The target is a DUF1249 domain-containing protein from Guyparkeria: MNVNTGIPHYTEHDPFDQLMDLYEQNYILIRRLLGDLRRLTPGDEFTLGFQVIARVTERGRFTLELAFTDHAALDSQQQPVTLRVRIYLDARSAELHDPRHPAACLKADRTECNRARQSRNRLLQRWLLARLRRH

We start from this antibody Fv, with each chain numbered sequentially: VH: QVQLVQSGAEVKKPGASVKVSCKGSGYTFTDYPMHWVRQAPGQRLEWIGEIYPDDSYAKYNQKFKGRVTLTVDISASTAYMELSSLRSEDTAVYYCARSGGGELLDIWGQGTLVTVSS VL: DVVMTQSPLSLPVTPGEPASISCRSSQSLLRSNGKNYLNWYLQKPGQSPQLLIYGASNRASGVPDRFSGSGSGTDFTLKISRVEAEDVGVYYCMQKLVLPITFGQGTKVEIK

Nothing here is measured in a lab: every structure and every effect on binding is a computed prediction.

## Variant 1: heavy Y52E

We begin in CDR-H2, where heavy Tyr52 rests against target Arg31 and hydrogen bonds to the backbone of target Asp36. Turning it into glutamate is predicted to diminish binding sharply.

No reliable bound structure emerges, so we can only infer why. Glutamate might pair with an arginine, but it gives up the ring and the hydroxyl donor, and it brings negative charge toward target Asp36.

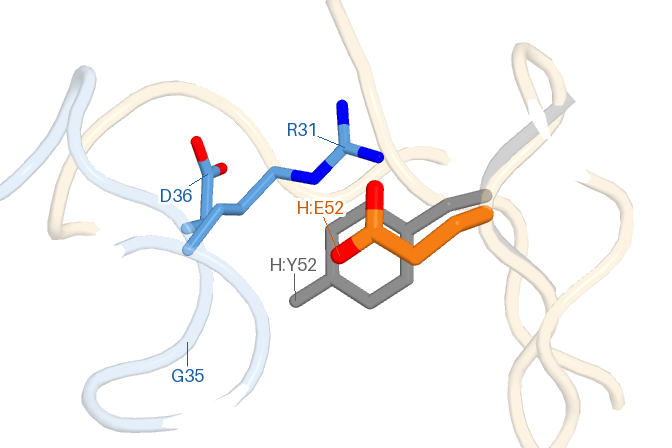
Heavy Y52E is overlaid on the earlier pose by target Arg31 and Asp36, with the old side chain gray, the new one orange and target residues blue. Dashes in these pictures mark polar contacts in a single prediction; only those that persist from model to model count as bonds in the text.

## Variant 2: heavy L104T

In CDR-H3, heavy Leu104 lies against target Arg39. With threonine here, predicted binding falls steeply.

The antibody can no longer be placed with confidence. Arginine has a long hydrocarbon stem, and a short, polar threonine probably covers it less well than leucine does.

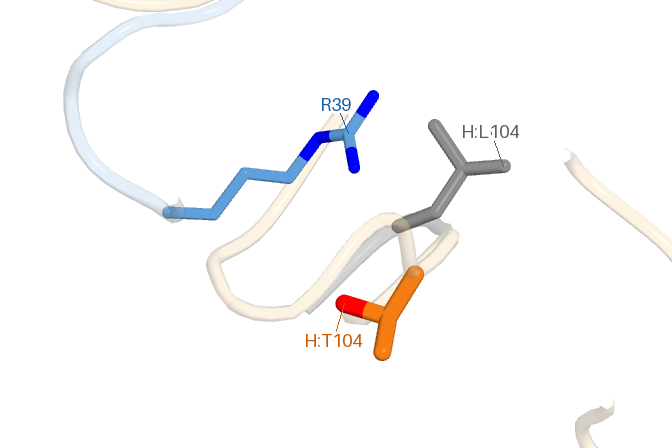
Heavy L104T is laid onto the earlier pose beside target Arg39.

## Variant 3: heavy G102W

Nearby, heavy Gly102 only grazes target Arg39. What happens with tryptophan? The mutation is predicted to diminish binding greatly.

Its contacts are uncertain, but the loop may lack room for a large side chain, or need a backbone shape that glycine adopts easily.

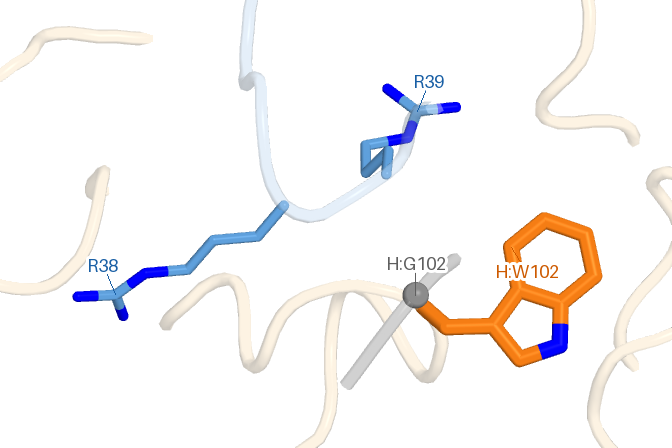
Heavy G102W appears with target Arg38 and Arg39.

## Variant 4: light K35M

Now take CDR-L1. Light Lys35 forms a salt bridge with target Asp44 and hydrogen bonds to target Thr41 and the backbone of Pro42. Methionine brings a large predicted loss of binding.

We get no dependable complex to inspect. Methionine is nearly as long as lysine but lacks its charged amino group, so the missing polar contacts are the likely cause.

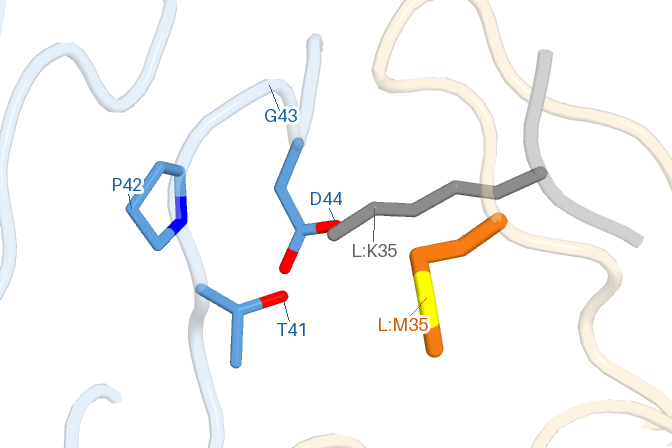
Light K35M is overlaid on the earlier pose near target Thr41, Pro42 and Asp44.

## Variant 5: heavy G102R/light K35N

We revisit both positions: arginine replaces the heavy glycine next to target Arg39, and asparagine replaces the light lysine paired with target Asp44. Together they are predicted to diminish binding, though less severely than the previous mutations at these sites.

The binding geometry is again unresolved. Arginine may crowd the loop or repel target Arg39, and asparagine cannot form a salt bridge, but we cannot separate their effects.

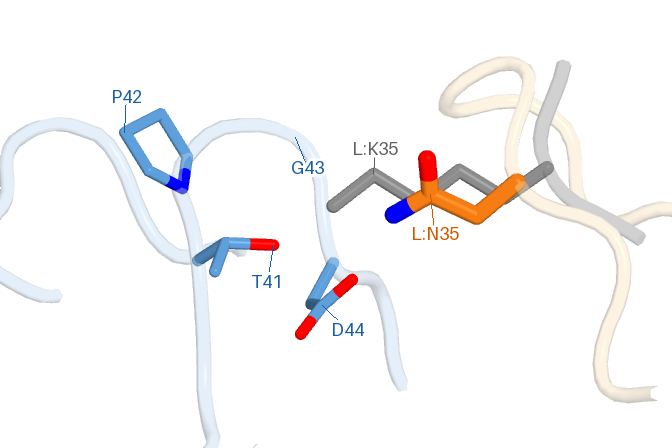
Light K35N is laid onto the earlier pose alongside target Thr41 through Asp44.

## Variant 6: light K96D

Still on the starting design, we turn to CDR-L3, where light Lys96 sits close to target Arg39, another positive charge. Aspartate in its place is predicted to boost binding, and we carry it forward in the best design so far.

Light Asp96 makes a salt bridge with target Arg39, so repulsion plausibly becomes attraction. CDR-L1 adjusts too: light Arg31 gains a salt bridge with target Asp44, light Ser32 moves its hydrogen bond from target Glu45 to the Gly43 backbone, and light Asn33 leaves that backbone to take over target Thr41 from light Lys35.

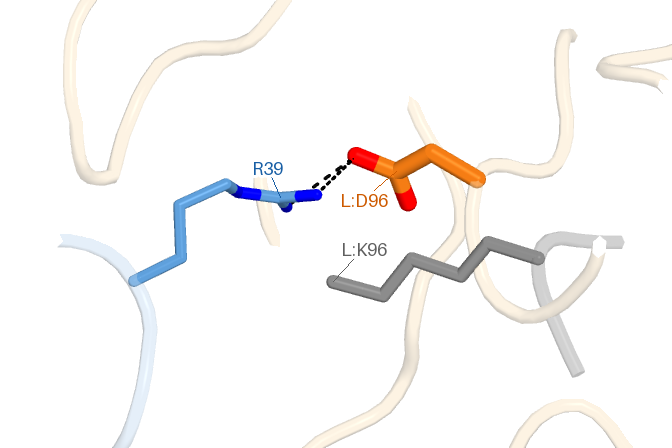
Light K96D is shown with target Arg39.

## Variant 7: heavy P33E/G101L

Heavy Pro33, in CDR-H1, touches target Asp36, while heavy Gly101, in CDR-H3, hydrogen bonds through its backbone to target Arg39. Glutamate and leucine at these sites are predicted to diminish binding substantially.

Without a trustworthy structure, we have two suspects. The glutamate may repel target Asp36, and the leucine may distort a closely fitting loop.

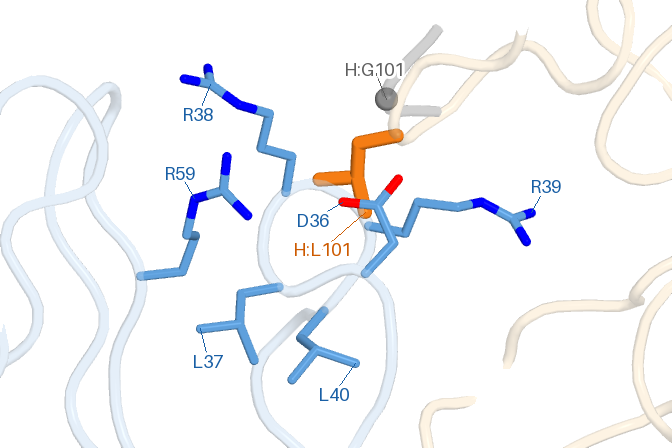
Heavy G101L is overlaid on the earlier pose near target Asp36 through Leu40 and Arg59.

## Variant 8: heavy P33Y/light R31W

This time tyrosine replaces the heavy proline against target Asp36, and tryptophan replaces light Arg31, the CDR-L1 partner of target Asp44. Predicted binding drops far below that of the best design so far.

No convincing arrangement appears. Losing the salt bridge could explain this, as could losing proline's compact, rigid shape. Both variants that replace heavy Pro33 fare badly, but neither changes it alone.

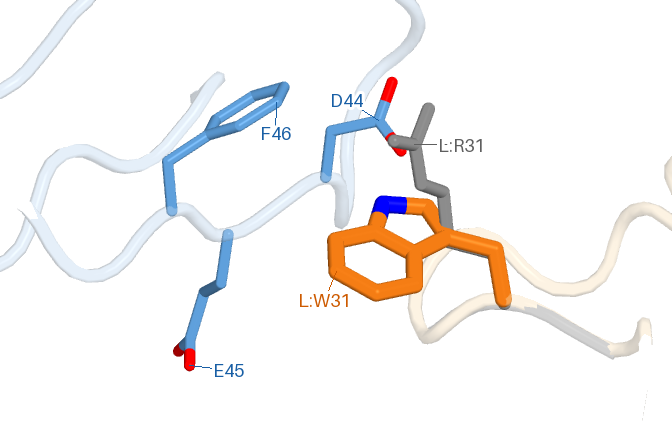
Light R31W is laid onto the earlier pose by target Asp44, Glu45 and Phe46.

## Variant 9: heavy D54Q

Back in CDR-H2, heavy Asp54 forms salt bridges with target Arg31 and Arg92. Neutral glutamine is predicted to boost binding, and it joins light K96D in the best design so far.

Heavy Gln54 hydrogen bonds to target Glu24 and Arg31 and nestles against target Tyr27, Ile28 and Arg92. Elsewhere, heavy Asp31 picks up packing against target Arg38. Glutamine reaches farther and both donates and accepts hydrogen bonds, which probably suits this mixed acidic, basic and hydrophobic patch.

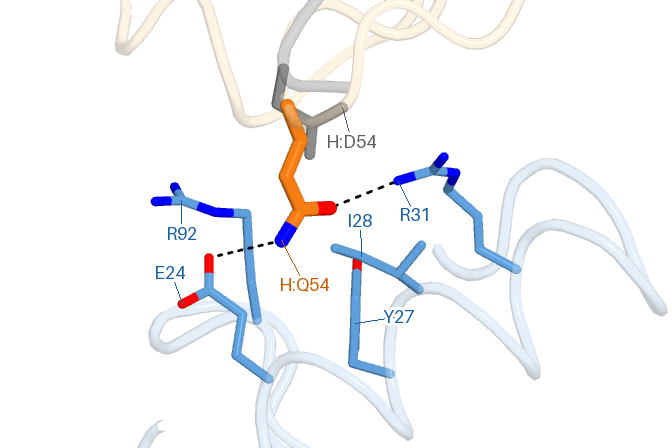
Heavy D54Q appears among target Glu24, Tyr27, Ile28, Arg31 and Arg92.

## Variant 10: heavy T30K/Q54D

Heavy Thr30, in CDR-H1, hydrogen bonds to target Arg92. It becomes lysine, while heavy Gln54, with its contacts along the target helix, returns to aspartate. The pair is predicted to diminish binding.

Heavy Asp54 recovers its salt bridges but loses glutamine's wider contacts, and heavy Lys30 puts positive charge near target Arg92. Heavy Asp31 also loses its packing and salt bridge with target Arg38, and heavy Tyr52 its packing with target Asp36. The previous variant suggests that the reversal is costly by itself, while the lysine's share is unknown.

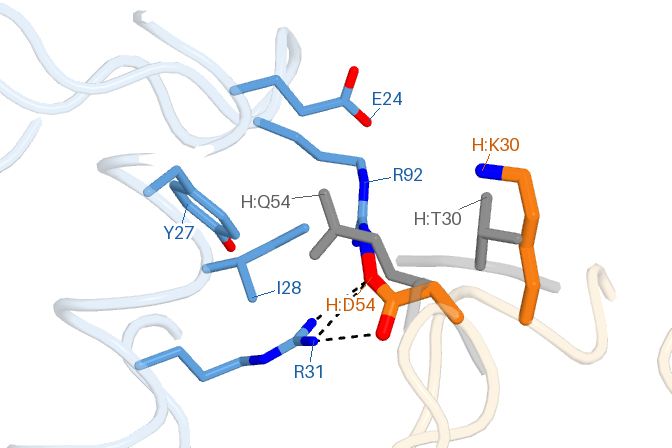
Heavy T30K/Q54D is shown with target Glu24, Tyr27, Ile28, Arg31 and Arg92.

## Variant 11: heavy T30Q/Y57G

Here glutamine replaces heavy Thr30, the partner of target Arg92, and glycine replaces heavy Tyr57, which leans on target Arg32 from CDR-H2. The prediction is for greatly diminished binding.

The new contacts cannot be read reliably. Removing the aromatic ring plausibly costs packing and loosens the loop, though the glutamine may contribute.

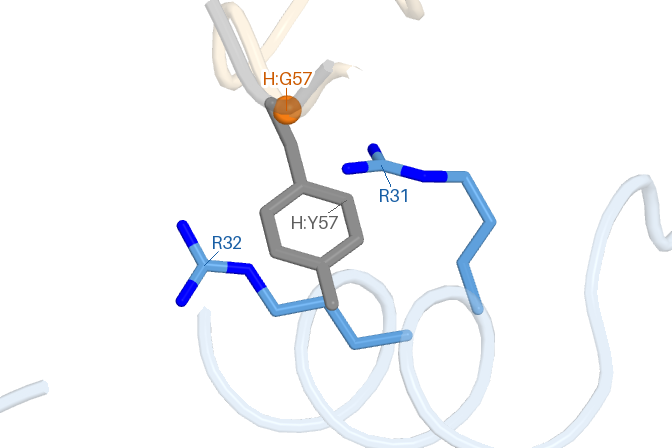
Heavy Y57G is overlaid on the earlier pose beside target Arg31 and Arg32.

## Variant 12: heavy D55N

Heavy Asp55, also in CDR-H2, forms salt bridges with target Arg31 and Arg32 and touches target Ile28. Asparagine, almost identical in shape, is predicted to diminish binding sharply.

The complex is poorly defined, but the chemistry points to the lost charge. Notice that neighboring aspartates differ: the predictions favor a neutral amide at heavy position 54 and the acid at 55.

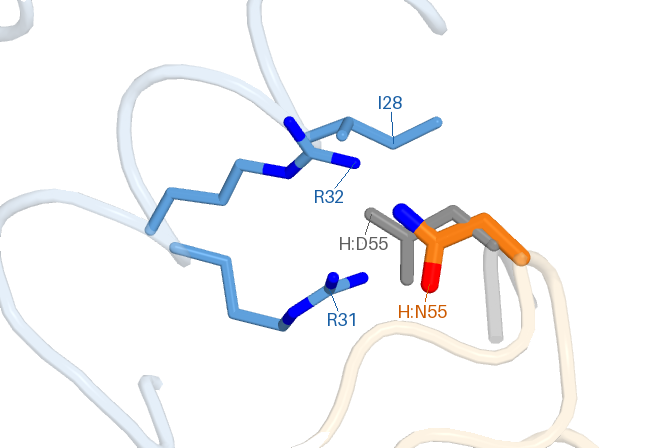
Heavy D55N is laid onto the earlier pose near target Ile28, Arg31 and Arg32.

## Variant 13: heavy Y52P

We return to heavy Tyr52, which now lies against both target Arg31 and Asp36 and still hydrogen bonds to the latter's backbone. With proline, predicted binding is much diminished.

Once more, no clear placement emerges. Like glutamate, proline lacks the aromatic ring and hydroxyl, so their loss is a reasonable shared explanation. It may also bend the loop.

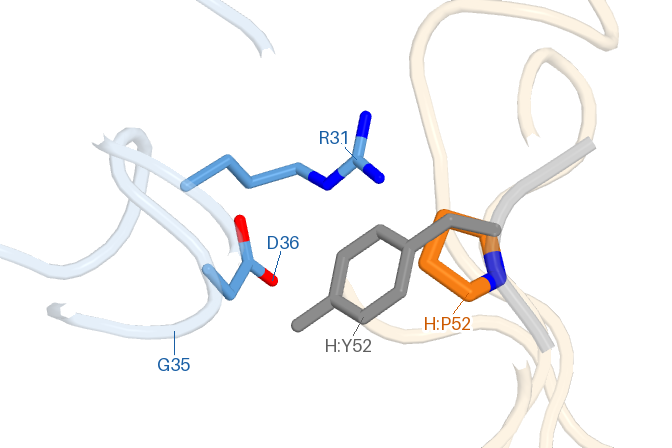
Heavy Y52P is overlaid on the earlier pose by target Arg31, Gly35 and Asp36.

## Variant 14: heavy Y32S/E103P

Heavy Tyr32, in CDR-H1, rests on target Arg38, while heavy Glu103, in CDR-H3, has no lasting contact with the target. Changing them to serine and proline is predicted to boost binding, and we keep both.

Heavy Ser32 hydrogen bonds to target Arg38, and heavy Pro103 merely brushes target Arg39. New backbone hydrogen bonds run from heavy Ser99 to target Arg38, and from heavy Gly102 and light Asp96 to target Arg39, while heavy Asp31 lets go of target Arg38. Serine may make room for that arginine, and proline may steady CDR-H3, but neither can take the credit alone.

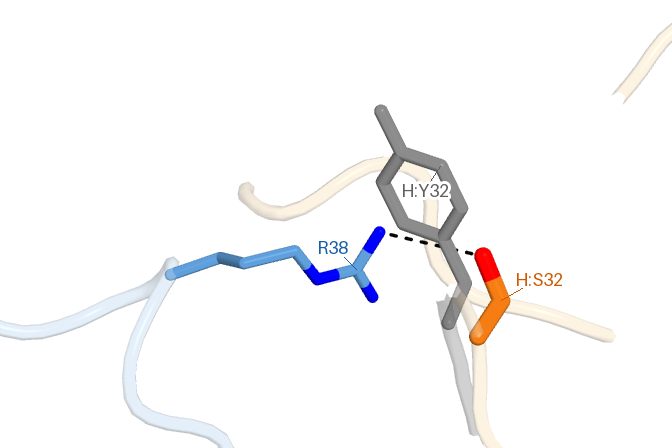
Heavy Y32S appears with target Arg38.

## What this target wants

The best design overall carries light K96D and heavy Y32S/D54Q/E103P. Its interface is modelled with confidence, and its predicted binding is far stronger than at the start.

Here is its sequence: VH: QVQLVQSGAEVKKPGASVKVSCKGSGYTFTDSPMHWVRQAPGQRLEWIGEIYPQDSYAKYNQKFKGRVTLTVDISASTAYMELSSLRSEDTAVYYCARSGGGPLLDIWGQGTLVTVSS VL: DVVMTQSPLSLPVTPGEPASISCRSSQSLLRSNGKNYLNWYLQKPGQSPQLLIYGASNRASGVPDRFSGSGSGTDFTLKISRVEAEDVGVYYCMQDLVLPITFGQGTKVEIK

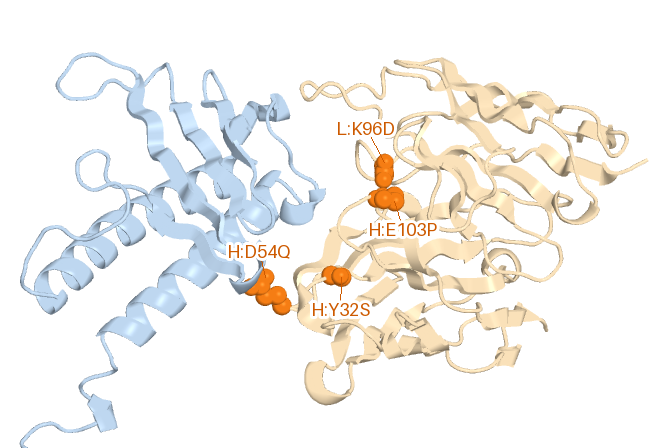
The whole final complex shows the target in pale blue and the binder in pale orange, with side chains that differ from the start as orange spheres.

So what should we take away? This site is rich in arginine, and the predictions favor meeting it with well-placed acids and close packing. Around target Arg31 and Arg32, that means aspartate at heavy 55 and tyrosines at heavy 52 and 57. At heavy 54, they prefer glutamine, which reaches along the helix to target Glu24, Tyr27 and Ile28.

Around target Arg38 and Arg39, they favor an acid at light 96, hydrophobic leucine at heavy 104, and the combination of heavy Ser32 and Pro103, with CDR-H3 supplying backbone hydrogen bonds. Near target Asp44, the charge preference reverses, and CDR-L1 does best with positive and polar side chains. Light Arg31 holds that salt bridge in the final design, while the evidence for light Lys35 comes from the starting one.

The predictions argue against positive charge beside the target's arginines, bulk in place of the CDR-H3 glycines, neutralizing heavy Asp55, and trimming heavy Tyr52 or Leu104. They also lean toward keeping heavy Thr30, Pro33, Tyr57 and Gly101 and light Arg31, with less certainty, because those residues change only alongside another mutation.